Target, the molybdopterin synthase catalytic subunit from Pseudomonadota: MIRIQEQDFDIAAELQKLRGSQSSIGAIANFVGIMRDSNNGKDVSVMTLEHYPKMAEQILEGLEQQALQRWNLIDTVIIHRVGKLTPGDNIVLIAVASKHRHDAFAACEFLIDQLKTAGPFWKQERADGDTRWVEERDSDKLASKRWQRETEETSD

Starting design, a 66-residue minibinder: SNLTPEEREALEREYKKLDFFLRQATAFLRALKTGRNAEKNAGLIKIVYEMIEEITGEMREVAAKL

Predicted starting complex, target first:
Amino acid sequence: MIRIQEQDFDIAAELQKLRGSQSSIGAIANFVGIMRDSNNGKDVSVMTLEHYPKMAEQILEGLEQQALQRWNLIDTVIIHRVGKLTPGDNIVLIAVASKHRHDAFAACEFLIDQLKTAGPFWKQERADGDTRWVEERDSDKLASKRWQRETEETSD
Amino acid sequence: SNLTPEEREALEREYKKLDFFLRQATAFLRALKTGRNAEKNAGLIKIVYEMIEEITGEMREVAAKL
């Protein structure tokens, strides 16, 4: 399930909804991206996330489909915020439910890495009186490239 | 053209924003074509091409105002 929204989300409620009443779920892995008060040594006071509607949904749905194709997953949720955020705000929830922990951790890490590098969200930060657009980091490129290798498969 | 400095700056920001989205869509397209199960991505590849065309068209409209 994919949601793009300006409003905050309730992490506990979303994890409970993902779990539901399915007794076959043996593991849930999740990631919560939270806005920090600093980035690259600069104090950040506001972050504005812009998206291209429809494109953002389709890219996230595509990433979800790739995770479902690569691992034995029961269900996934990705909730991403857009608009103005301040330090301490939730940015994103990624959660994955599966029978075994290996699939849950691997798929969650894949989604985190892909979202950081192919994510359709343009960040503008207000830091130390300056405004700038955030560029992709080399570490994120390296992490994303790990998943492009067809010899790296998740195994139980 | 008869743009104020503020109007010109706003259009340049919009162009940069669209350029960023074009780069993200292009990167995703490349991943879909070369990744595992690439043949299963045909429908999504078509959708991403359509989005790239839309973004490119908007960039041309913005550029025409500068």

The site spans a target helix carrying Met55, Gln58 and Ile59, loops bearing Tyr52 and Phe121, and strands presenting Glu50 and Trp122. The binder's first helix reaches across all of these regions, while its second lies against target Tyr52, Met55 and Gln58. All structures and binding effects described here, however plausible, are computed and have not been measured.

## Variant 1: K16R + A25G + M51F

In the binder's first helix, Lys16 rests on target Trp122 and Ala25 grazes Met55; in its second, Met51 meets target Met55 and Gln58. Computed binding goes down. No reliable pose emerges, and the loss cannot be assigned to any one mutation.

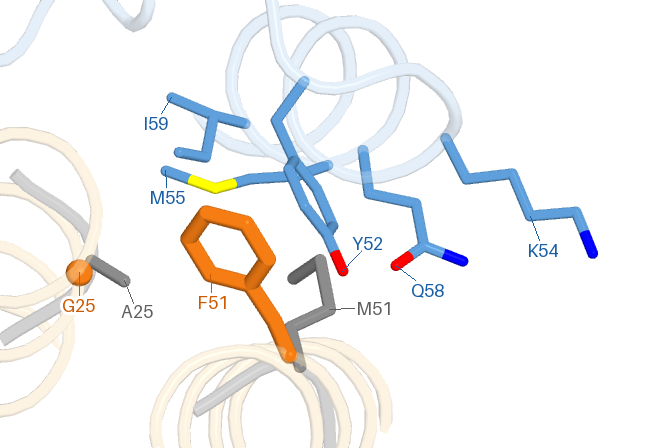
M51F and A25G overlaid on the earlier pose near target Tyr52, Met55 and Gln58, with old side chains gray, new ones orange and target residues blue. Here and below, any dashes link polar atoms that lie close in one sampled model; the text counts only contacts that most of the models share.

## Variant 2: L32N

Binder Leu32, in the first helix, only brushes target Gln66. The variant is predicted to bind worse than the start. Its placement is uncertain, but asparagine suits helices less well than leucine and may weaken the binder's own structure.

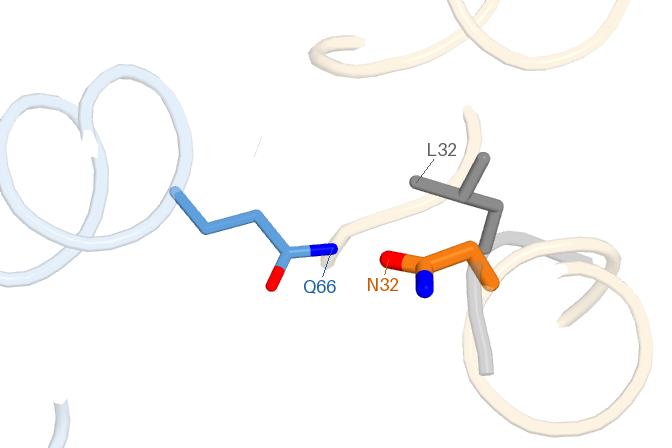
L32N overlaid on the earlier pose beside target Gln66.

## Variant 3: K16L + K17Y + E58I

Both binder lysines lie against target Trp122, and Lys17 forms a salt bridge with target Glu50. Binder Glu58 hydrogen-bonds to target Tyr52. The combination is predicted to be severely damaging. There is no dependable pose, though the replacements can make neither that salt bridge nor that hydrogen bond, which may contribute.

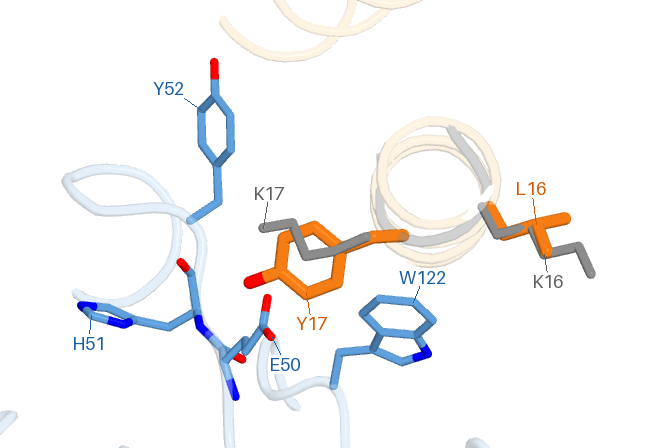
K17Y and K16L overlaid on the earlier pose near target Glu50, Tyr52 and Trp122.

## Variant 4: F20L + T34S + E54D

Binder Phe20 sits against target Phe121 and Trp122, binder Glu54 hydrogen-bonds to target Tyr52, and binder Thr34 has no lasting partner. The variant comes out behind the start in the prediction. Its contacts are unresolved; a lost ring or a shorter acid could each be responsible.

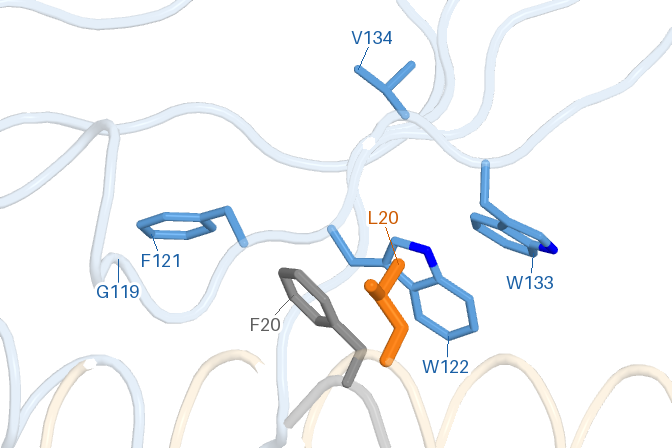
F20L near target Phe121, Trp122 and Trp133.

## Variant 5: K17F

This mutation changes only binder Lys17, which pairs with target Glu50 and leans on Trp122. Computed binding falls sharply. No trustworthy pose results, but both aromatic replacements tried here accompany large losses, suggesting that a ring cannot stand in for a positive charge beside Glu50.

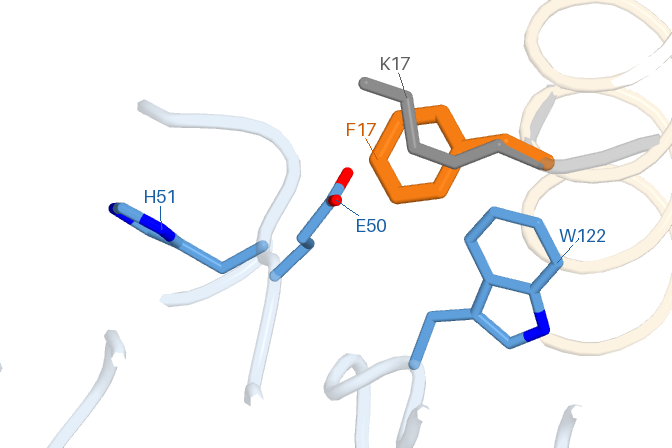
K17F overlaid on the earlier pose near target Glu50, His51 and Trp122.

## Variant 6: T34R

Binder Thr34 ends the first helix without consistently touching the target. Predicted binding is about unchanged, so the start remains the best design so far. The arginine finds no steady partner either, and binder Gln24 loses its hydrogen bond to the backbone of target Gly119.

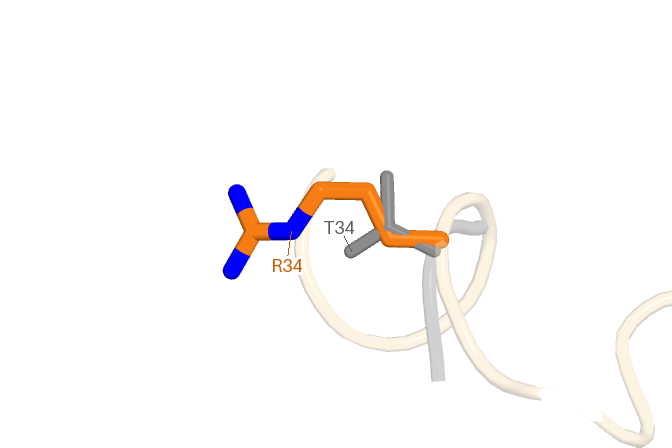
T34R with the old binder overlaid on the new pose and no target residue close enough to draw.

## Variant 7: R36P

Binder Arg36, in the loop between the helices, skims target Arg70. The mutation is predicted to be advantageous and is carried forward.

The proline makes no steady target contact, but the pose shifts. Binder Lys16 gains a salt bridge to target Glu135, and binder Phe20 and Phe21 reach target Pro120 and Glu50, respectively, while binder Gln24 loses its bond to target Gly119. The benefit may be indirect, from stiffening the loop or removing a positive charge near Arg70.

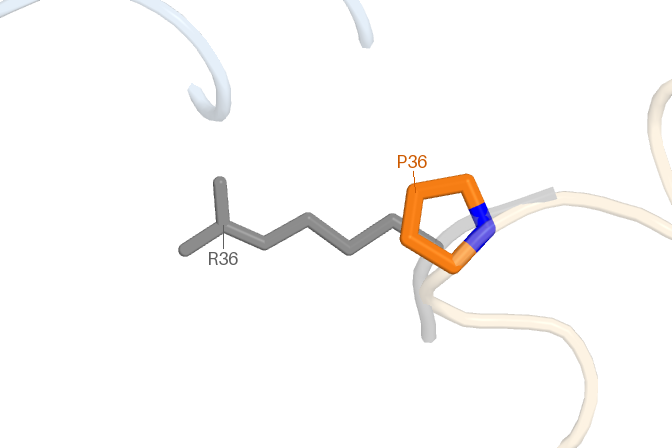
R36P with the old binder overlaid on the new pose and no target residue within drawing range.

## Variant 8: M51F

Binder Met51 now lies against target Lys54 and Met55. In the prediction, this variant scores below the best design so far. The phenylalanine keeps those partners and adds target Tyr52 and Gln58, but in a different pose. The wider contact does not explain the loss; flexible methionine may simply fit the earlier arrangement better.

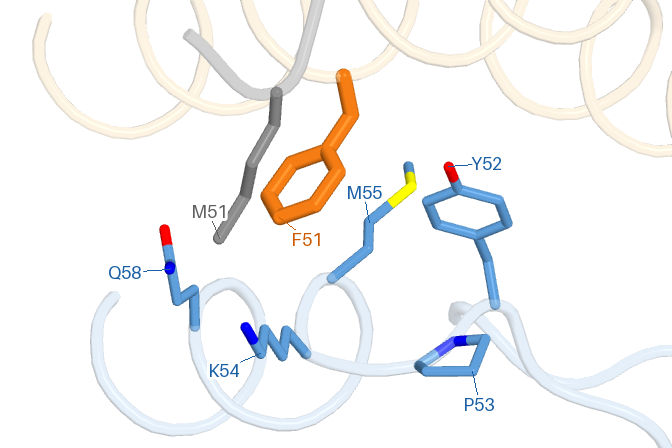
M51F among target Tyr52, Lys54, Met55 and Gln58.

## Variant 9: R13L + F21M + F28L

Along the binder's first helix, Arg13 touches target Trp133, Phe21 nestles among target Glu50, His51, Tyr52, Met55 and Trp122, and Phe28 covers target Gln58 and Ile59. The variant is predicted to bind far worse. It has no well-defined pose. Removing two rings probably strips much of the central packing, although the individual effects are not separated.

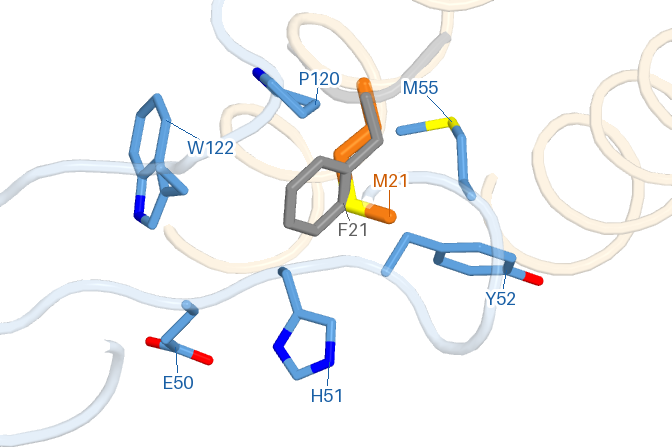
F21M overlaid on the earlier pose among target His51, Tyr52, Met55 and Trp122.

## Variant 10: F20L

Binder Phe20 presses against target Pro120, Phe121 and Trp122. With this mutation alone, computed binding goes down steeply. The complex cannot be modelled with confidence. Since leucine is also hydrophobic, the position likely depends on the ring's size and flat shape.

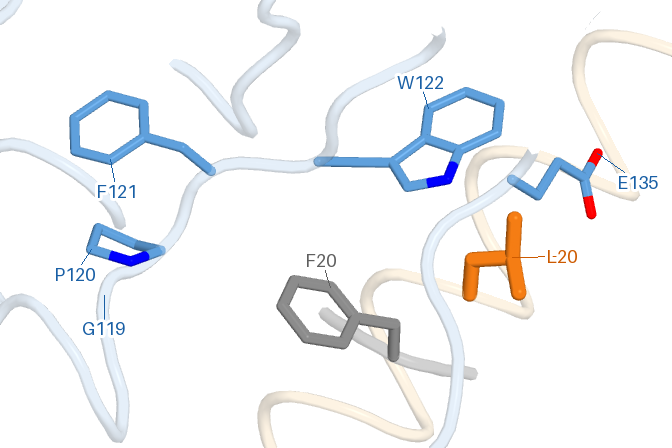
F20L beside target Pro120, Phe121 and Trp122.

## Variant 11: A31L

Binder Ala31, late in the first helix, has no persistent target contact. The variant comes out far ahead in the prediction, and A31L joins R36P in the best design so far.

The leucine reaches target Phe110 and Gln114, probably filling space that alanine leaves empty. As the pose shifts, binder Arg13 gains a salt bridge to target Glu50 and binder Gln24 a hydrogen bond to the backbone of target Thr117. The salt bridge from binder Lys16 to target Glu135 disappears.

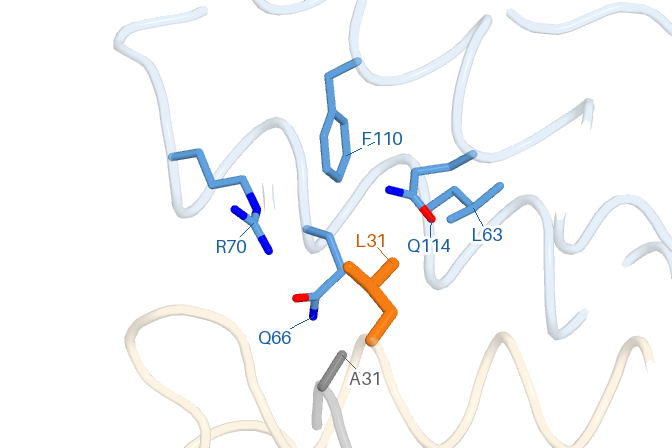
A31L near target Leu63, Gln66, Phe110 and Gln114.

## Variant 12: D19S + L31F + M51Y

Binder Asp19 has no steady partner, while binder Leu31 meets target Phe110 and Gln114, and binder Met51 meets target Met55 and Gln58. The set is predicted to be tolerated, with no clear gain, and is not kept.

Binder Phe31 adds target Gln66 and Gln148, and binder Tyr51 touches target Tyr52, Lys54 and Met55. Binder Phe21, however, loses target Met55, and binder Leu32 loses target Gln66. Gains and losses may cancel.

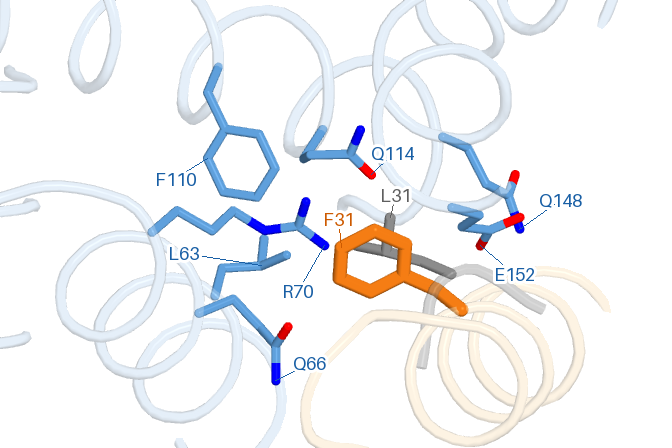
L31F near target Gln66, Phe110, Gln114 and Gln148.

## Variant 13: G35D

Gly35 in the binder's loop makes only glancing contact with target Arg70 and Arg149. Computed binding stays level, and the glycine is retained. The aspartate forms a salt bridge with Arg70 and a hydrogen bond with target Gln66. These may be offset as binder Leu31 leaves target Phe110 and binder Asn41 loses its hydrogen bonds to target Gln66 and Gln69.

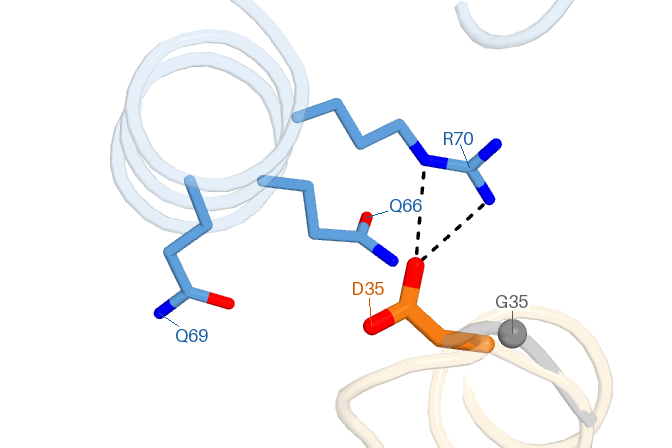
G35D near target Gln66, Gln69 and Arg70, with the old binder overlaid on the new pose.

## Variant 14: R13S + Q24N + I55F

Binder Arg13 engages target Glu50, Trp122 and Gln124, binder Gln24 hydrogen-bonds to the target backbone at Thr117 and Gly119, and binder Ile55 touches target Tyr52. The variant is predicted to bind about as well as the best design so far and is set aside.

In a shifted pose, the serine has no stable contact, the asparagine keeps the Gly119 bond but not the Thr117 bond, and the phenylalanine adds target Met55. Binder Glu58 also lets go of Tyr52. Either the added packing compensates or these polar contacts contribute little.

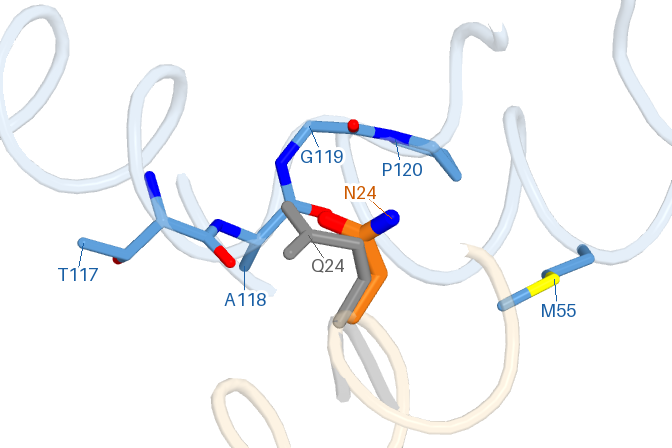
Q24N near target Thr117, Ala118, Gly119 and Pro120, with the old binder overlaid on the new pose.

## Variant 15: K16R + L44R + V48M

Binder Lys16 lightly touches target Trp133. In the binder's second helix, Leu44 grazes target Gln58, Gly62 and Gln65, and binder Val48 has no regular contact. Computed binding goes up, and all three mutations are carried forward.

Binder Arg44 hydrogen-bonds to the side chain and backbone of target Gln58 and forms a salt bridge with target Glu61. Binder Met48 reaches target Ile59, and binder Arg16 settles on target Trp133. A fuller grip on the target helix is a plausible cause, but no mutation is tested alone.

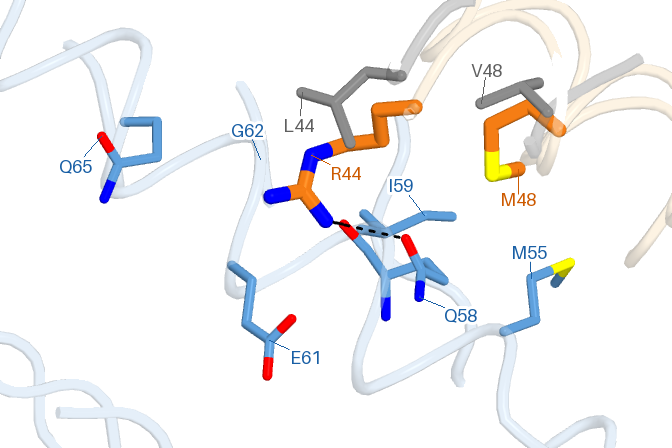
L44R and V48M facing target Gln58, Ile59, Glu61 and Gly62.

## Variant 16: L18I + F21Y + E54I

Binder Leu18 rests on target Tyr52, which binder Glu54 just reaches, and binder Phe21 sits among target Glu50, His51, Tyr52, Met55 and Trp122. The prediction shows little change, and the set is not adopted.

The new tyrosine keeps all of those neighbors except Glu50, probably because the ring is preserved. Binder Ile18 loses target Tyr52, binder Ile55 gains target Met55, and binder Arg13 releases target Glu50, Trp122 and Gln124.

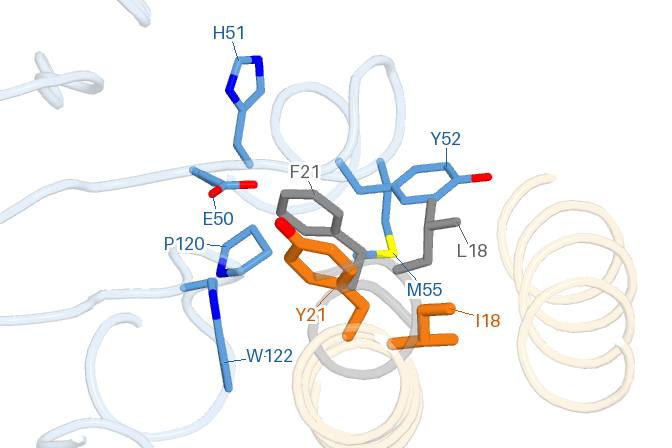
F21Y and L18I near target His51, Tyr52, Met55 and Trp122.

## The final design and what the target favors

The best design overall carries K16R + A31L + R36P + L44R + V48M and is predicted, with a confidently modelled interface, to bind far better than the start: SNLTPEEREALEREYRKLDFFLRQATAFLRLLKTGPNAEKNAGRIKIMYEMIEEITGEMREVAAKL

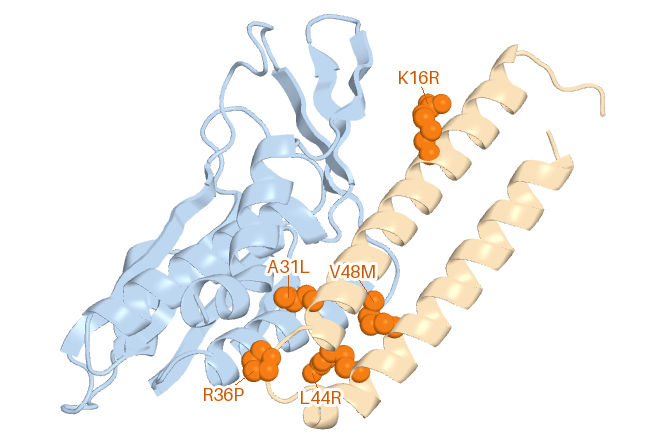
The whole final complex, with the target pale blue, the binder pale orange and side chains that differ from the start as orange spheres.

The predictions favor an aromatic center on the binder's first helix: Phe20 against target Pro120, Phe121 and Trp122, phenylalanine or tyrosine at 21 beside target Tyr52, and Phe28 over target Ile59. Of these, only Phe20 is tested alone. They also favor a positive residue at binder position 17, facing target Glu50, and a large hydrophobic one at 31, reaching target Phe110. Proline suits loop position 36. Arginine at 44 near target Glu61, methionine at 48 over Ile59 and arginine at 16 on target Trp133 are favored as a group.

The mutations to avoid, by these predictions, are a ring at 17, leucine at 20, asparagine at 32 and phenylalanine at 51, although tyrosine at 51 is tolerated alongside other changes. Binder Arg13 appears replaceable, and the charges tried at 34 and 35 bring no computed gain, even when a new salt bridge forms.